# Sequence variation in a minibinder against bleomycin resistance protein

The target is a bacterial bleomycin resistance protein, a member of a family that protects cells by sequestering the antibiotic. The site considered here spans two of its helices and the neighboring loops and strands.

Target sequence: MGSSPVCTITFGRVAPCLPVRDIRAAFAFYSGILGFQKVFENGDPVGFMVLKKDAAEIHLSQNRAHVATTVNVFHMFVSDIDAFHEICEAAGVRIIKALKDKDYGQRAFVLADPDGNRIDVGERRPA

The binder has 65 residues, arranged as an N-terminal loop and two helices.

Starting binder sequence: NSDINFTPKEQRQMAKLAKKALRVFKKMVKVAKSGLSKAERKRKLKKLMKKLQGHFQQYLAILAS

All structures and outcomes described here are computed from models of the interface, and none is measured. Each round compares a variant with the parent sequence, the highest-ranked design up to that point. Mutations always refer to the binder.

In the starting model, binder F56, Y59, L60 and L63 gather around target F27. On the other target helix, binder F25 and M28 meet I87, while binder R41 and L45 meet E86.

## Round 1. L45S

L45S, in the binder's second helix, ranks lower than the starting sequence. The leucine rests against target E86, whereas the serine variant cannot be placed reliably on the target. Serine is short, polar and less inclined to form a helix, so it probably removes both nonpolar contact and local support. The parent sequence stays unchanged.

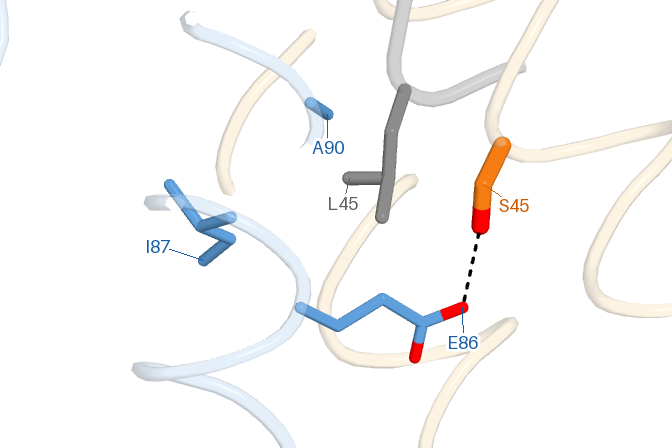
L45S beside target E86, I87 and A90, with the old side chain in gray, the new one in orange and target residues in blue. Only one of the repeated predictions is pictured each time, with dashes for its possible hydrogen bonds; the text follows the consensus of the predictions, so the two can differ.

## Round 2. A21F + M49A

A21F + M49A is strongly favored by the calculation. In the binder's first helix, A21 has no persistent partner, but F21 lies across target A28, S31 and G32, small residues that leave room for a flat ring. In the second helix, M49 touches target A91, and the shorter A49 meets A90 instead.

The binder shifts, bringing its F6, A18 and L22 against target R24, F27 and G35, respectively, while its F56 leaves target F27. Added aromatic surface and reduced bulk may together allow a closer fit, although their contributions cannot be separated. Both mutations are carried forward.

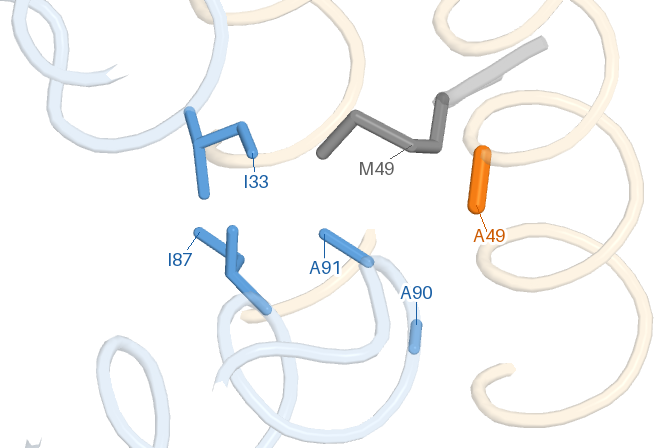
M49A with target I33, I87, A90 and A91.

## Round 3. R41N + L63D

R41N + L63D is predicted to be severely damaging. At opposite ends of the binder's second helix, R41 forms a salt bridge with target E86, and L63 lies against target R24 and A25. The variant has no dependable binding geometry. Asparagine lacks the charge and reach of arginine, and aspartate puts a charge in place of a nonpolar contact, so either could be responsible. Neither is retained.

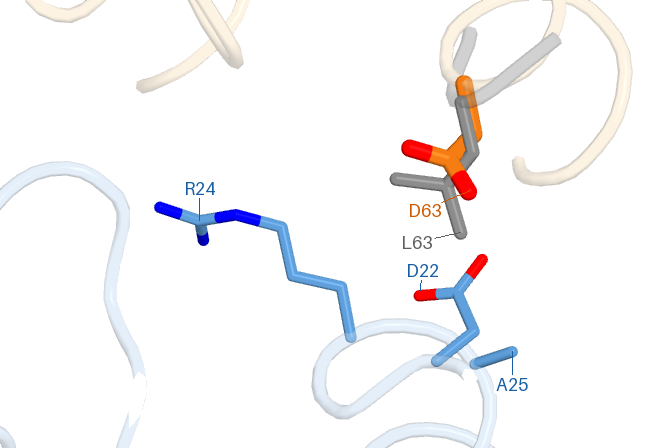
L63D near target D22, R24 and A25, with the variant superimposed on the parent's pose.

## Round 4. A32R + L45V

A32R + L45V ranks far below the parent sequence. Binder A32, in the first helix, fits against target A83 and I87, and binder L45 contacts target E86. After mutation, the binder's placement becomes uncertain. Arginine may be too large for the space alanine occupies, and the shorter, β-branched valine may replace leucine poorly. The pair is discarded, with the share of each unresolved.

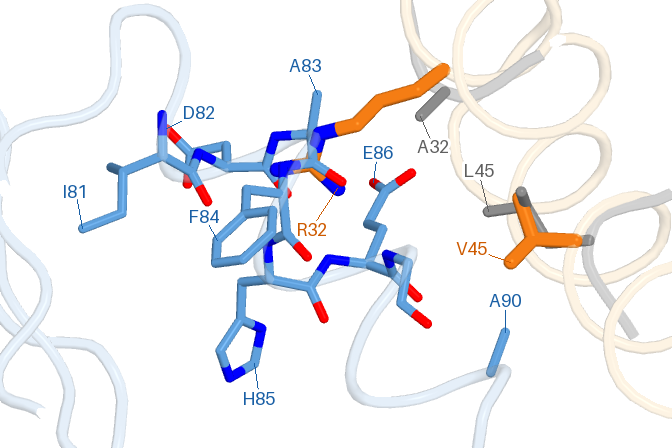
A32R + L45V overlaid on the parent's pose, near target A83, E86, I87 and A90.

## Round 5. A49Y

A49Y is computed to be highly unfavorable. Tyrosine keeps the alanine's contact with target A90, reaches A91 and forms a hydrogen bond to its backbone. However, the binder moves, and its A18, F21 and L22 lose their respective contacts with target F27, A28 and G35. The large ring appears to gain local interactions at the expense of the first helix's fit. A49 remains.

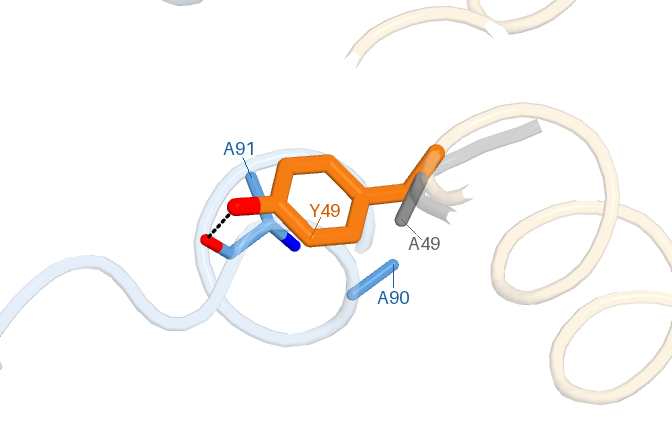
A49Y beside target A90 and A91.

## Round 6. Y59L

The Y59L variant is expected to be a much weaker binder. Late in the second helix, Y59 spans target R24, F27 and A28, whereas leucine reaches only A28. Binder F21 also loses contact with target S31. A broad aromatic side chain seems to cover this surface in a way that a compact aliphatic one cannot, and Y59 is kept.

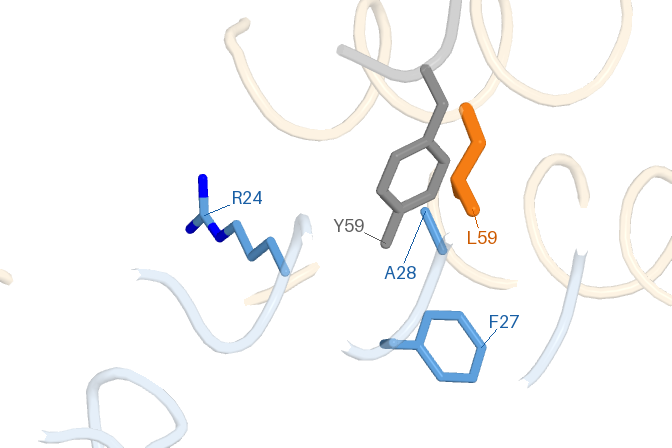
Y59L with target R24, F27 and A28.

## Round 7. F25W

F25W is predicted to be tolerated, with essentially no change in rank. In the first helix, F25 contacts target I33, L34, G35, K53 and I87, of which tryptophan retains L34 and I87. The binder repositions, losing contacts with target R24, F27 and A28, while its A49 gains target A91 and its F56 gains target G32. These changes may offset one another, and the parent sequence stands.

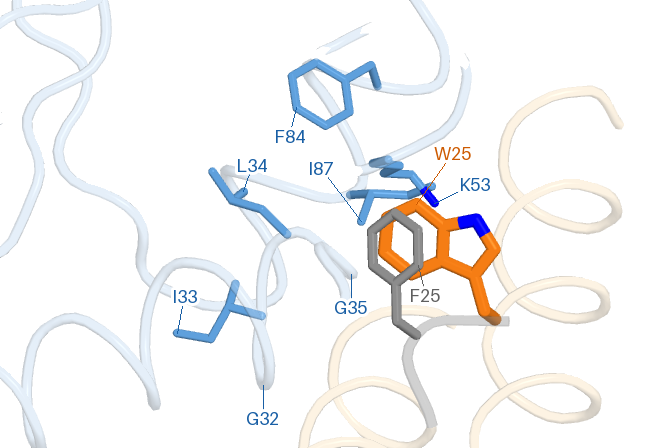
F25W among target I33, L34, G35, K53 and I87.

## Round 8. L45S

L45S, now made in the A21F + M49A background, is strongly disfavored by the calculation. Binder L45 still lies against target E86 in this parent, and serine again leaves the complex without a reliable arrangement. The agreement between backgrounds suggests that the leucine's nonpolar bulk matters to the interface, the binder's fold or both. L45 is retained.

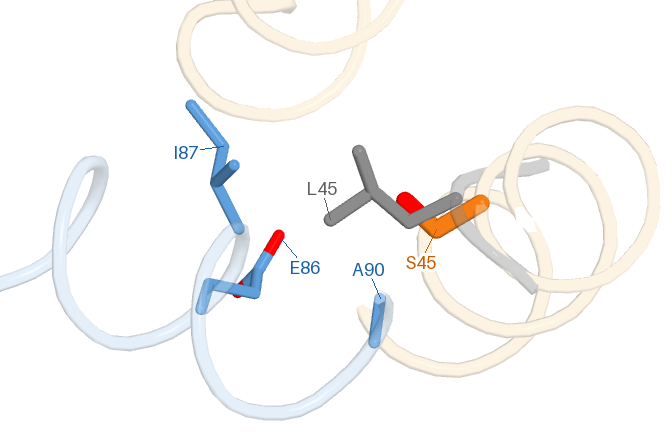
L45S near target E86, I87 and A90.

## Round 9. M28I

M28I ranks much lower than the parent sequence. Methionine extends from the binder's first helix to target I87, but the isoleucine variant yields no trustworthy placement. Both residues are hydrophobic, so shape is the likelier cause: methionine is long and flexible, while isoleucine branches next to the backbone. The mutation is dropped.

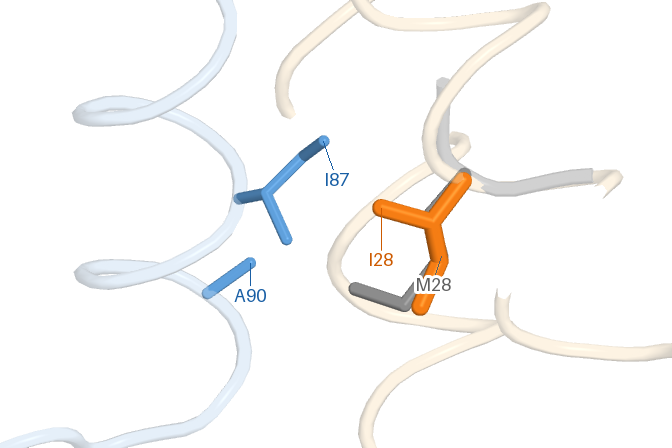
M28I superimposed on the parent's pose, with target I87 and A90.

## Round 10. F25H

F25H is predicted to be highly advantageous. Histidine gives up the phenylalanine's contacts with target K53 and I87, stays against L34 and G35, and forms a hydrogen bond to the backbone of I33. Binder F21 also gains target F27, and binder F56 gains target G32 and I33.

The target helix ends here, and backbone carbonyls at helix ends often lack partners. A compact ring that can donate a hydrogen bond plausibly suits this setting better than a purely nonpolar one. F25H enters the parent sequence.

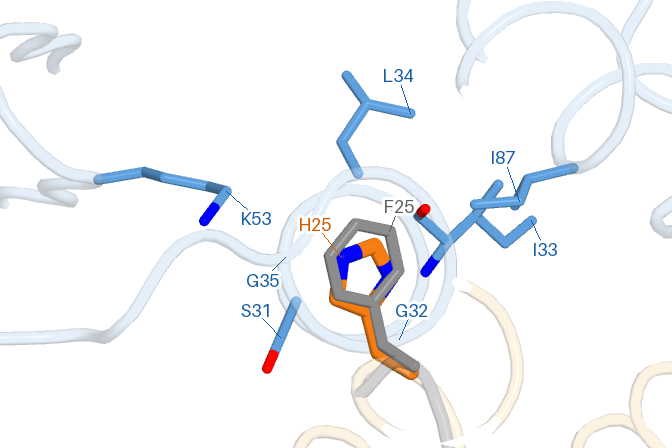
F25H with target I33, L34, G35, K53 and I87.

## Round 11. F21Y

F21Y is computed to be unfavorable. Tyrosine preserves the ring's contacts with target F27, A28 and S31 but loses G32. Binder F56 also leaves G32, and binder L22 and V29 leave target G35 and I87, although H25 gains a hydrogen bond to the target backbone at G35. The added hydroxyl may disturb a close fit over the target helix. F21 stays.

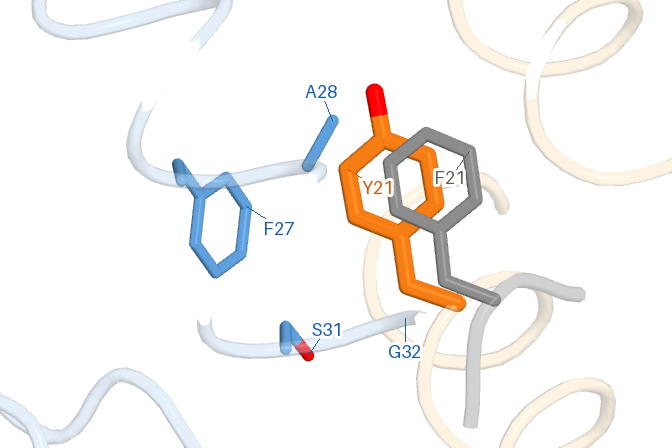
F21Y beside target F27, A28, S31 and G32.

## Round 12. H25L

H25L is expected to give a far weaker binder. Leucine cannot reproduce the histidine's hydrogen bond to target I33, and it only grazes that residue and its surroundings. Nearby, binder A18 and F21 both lose target F27, and F21 loses A28 as well. Hydrophobicity alone therefore seems insufficient at position 25, and histidine is kept.

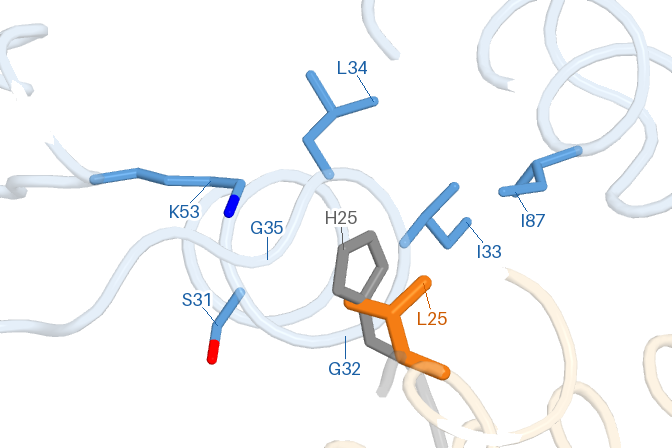
H25L among target S31, I33, L34, G35 and I87.

## Round 13. H25W + R41Y

The calculation strongly disfavors H25W + R41Y. Tryptophan bonds to the target backbone at G32 instead of I33. Tyrosine exchanges the salt bridge with target E86 for a hydrogen bond to D80 and contact with A83. The binder shifts so that its K42 pairs with E86, but its A18 and F21 separate from target F27.

The new polar interactions apparently fail to compensate for the displacement, which cannot be assigned to either mutation alone. The parent sequence is unchanged.

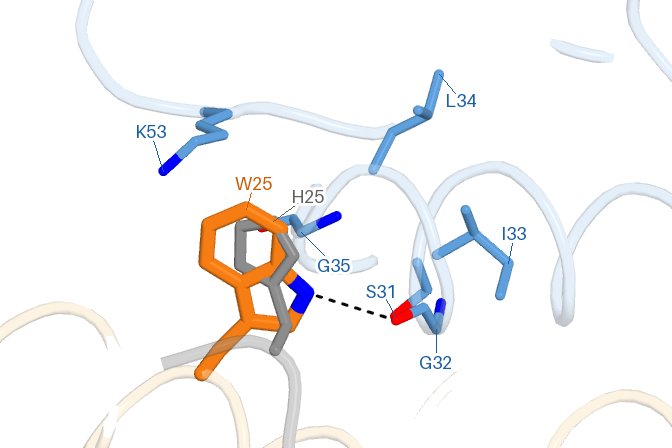
H25W near target G32, I33, L34 and G35.

## Round 14. A18E + L60F

A18E + L60F ranks higher than the parent sequence. In the first helix, glutamate keeps the alanine's contact with target F27 and adds salt bridges to target R24 and K38. In the second, phenylalanine covers target A28 as well as A25, which leucine already touches. The binder's N-terminal loop also gains contacts with target P45 and V46.

Charge complementarity and wider nonpolar coverage are both plausible contributors, though neither is tested alone. Both mutations are carried forward.

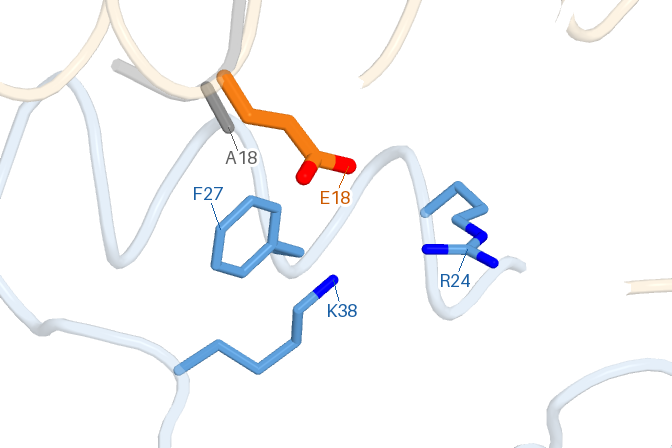
A18E with target R24, F27 and K38.

## Round 15. L22D + F56D

L22D + F56D is predicted to be very damaging. Binder L22 rests on target G35 and Q37, whereas D22 makes a hydrogen bond to Q37. Binder F56 covers target A28, G32 and I33, whereas D56 scarcely reaches A28. Replacing an aromatic ring with a carboxylate over this nonpolar patch is probably costly, although position 22 may contribute too. Neither mutation is adopted.

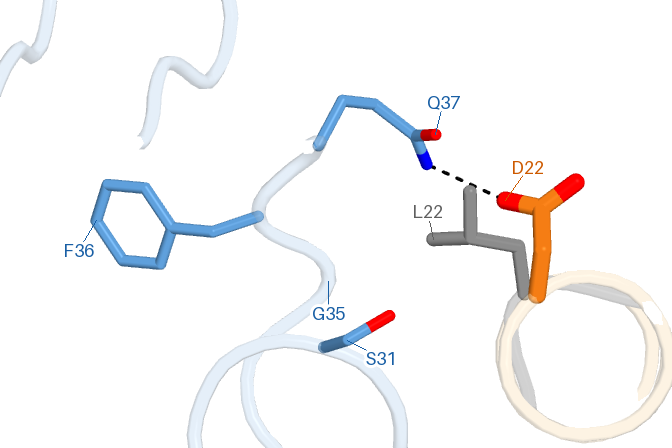
L22D beside target S31, G35, F36 and Q37.

## Round 16. L17I

L17I is computed to be neutral. Neither leucine nor isoleucine at this first-helix position makes a lasting contact with the target, which is consistent with a conservative exchange having little effect. The parent sequence keeps L17.

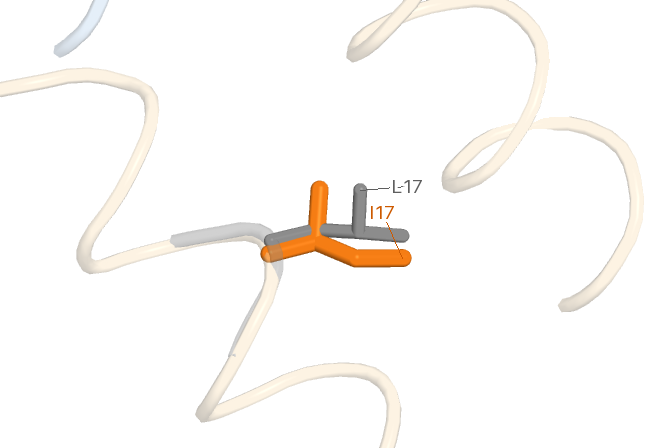
L17I, with no target residue near enough to be shown.

## Round 17. F21Y + F56S

F21Y + F56S ranks lower than the parent sequence. Y21 retains target A28 and S31 but trades G32 for F27. S56 merely brushes target A28, giving up the phenylalanine's contacts with G32 and I33. Binder E18 also comes close to the like-charged target E41, and the N-terminal loop loses contacts.

Reduced coverage around target G32 is a reasonable explanation. Because F21Y is already unfavorable alone in round 11, the cost of F56S remains uncertain. Both phenylalanines stay.

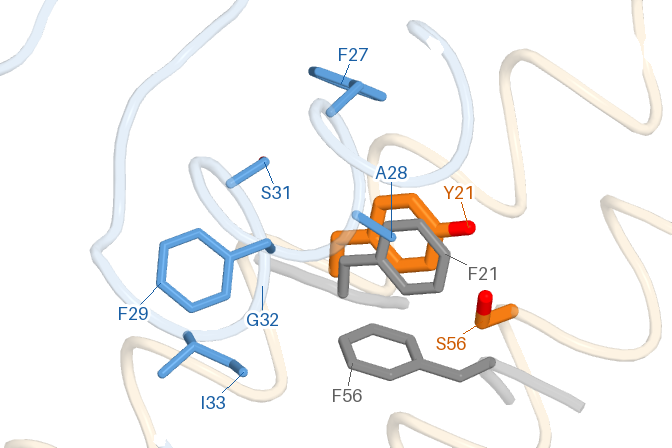
F21Y + F56S with target F27, A28, S31, G32 and I33.

## Round 18. L22H

L22H is predicted to be tolerated, ranking about level with the parent sequence. Histidine loses the leucine's contact with target G35 but stays against Q37 and forms a hydrogen bond to it. Binder H25 gains a hydrogen bond to the backbone of target G32. Position 22 thus appears able to accept some polarity, but without a clear benefit L22 is retained.

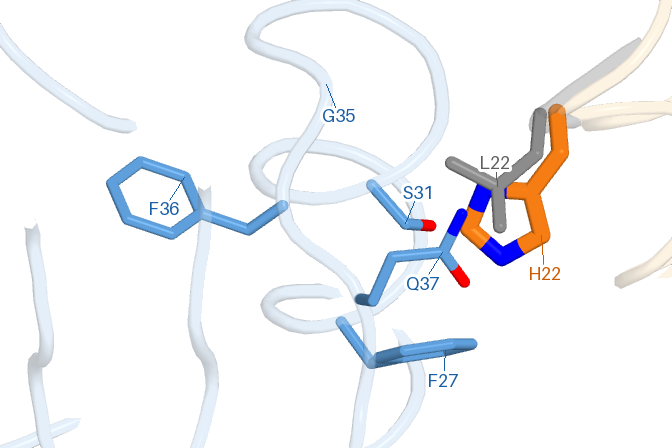
L22H near target G35, F36 and Q37.

## Round 19. I4R

I4R, in the N-terminal loop, is favored by the calculation. Isoleucine contacts target D44 and P45 and bonds to D44 through its backbone, whereas arginine only skims P45. The loop's other contacts change too: binder N1 meets target R64, S2 forms hydrogen bonds with target D22, and D3 loses a salt bridge to target R24 but escapes the like-charged D44.

The arginine's own contacts do not explain the gain, which may come from this rearrangement. I4R is carried forward.

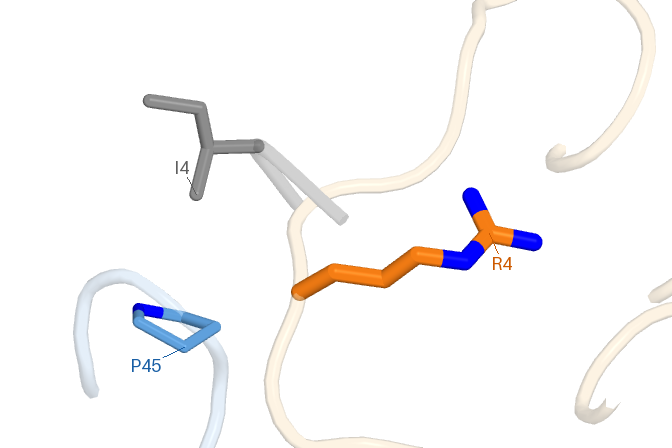
I4R beside target P45, with the previous binder superimposed on the new pose.

## The resulting design and the preferences of the site

The highest-ranked design carries I4R + A18E + A21F + F25H + M49A + L60F. It ranks far above the starting sequence, and its interface is predicted with confidence.

Final binder sequence: NSDRNFTPKEQRQMAKLEKKFLRVHKKMVKVAKSGLSKAERKRKLKKLAKKLQGHFQQYFAILAS

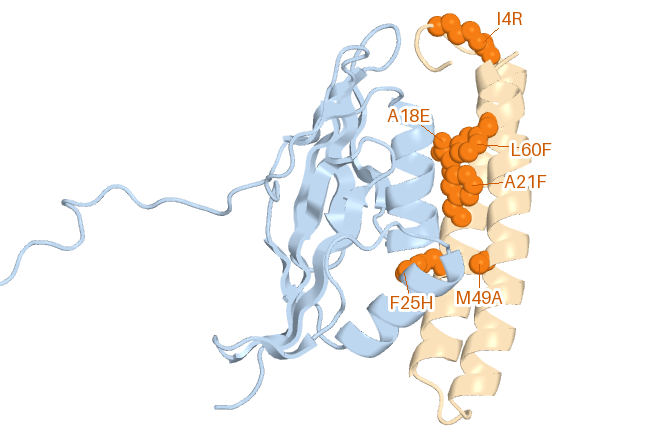
The final complex, with the target in pale blue, the binder in pale orange and side chains that differ from the start as orange spheres.

The predictions favor aromatic coverage of the target helix from R24 to I33. Binder F21 and F56 lie over the small target residues A28 and G32, with binder Y59 and F60 extending the patch toward R24 and A25. At the end of that helix, binder position 25 is best served by histidine, a small ring that bonds to the backbone of target I33. Against the target helix from A83 to A90, the favored designs keep flexible M28, nonpolar L45 and small alanines at binder positions 32 and 49.

Around this core, the preferred designs have complementary charges, with binder E18 facing target R24 and K38, binder R41 facing E86, and binder K33 facing D80. A polar N-terminal loop with arginine at position 4 is also favored, and binder positions 17 and 22 allow some variation.

The calculations argue against serine at binder position 45, isoleucine at 28, leucine at 25 or 59, and tyrosine at 21 or 49. Paired mutations suggest, less directly, avoiding a bulky residue at 32, loss of the positive charge at 41, and short polar or acidic residues at 56 and 63. An added hydrogen bond is generally not predicted to help when it comes at the cost of the close fit across target F27 to G35.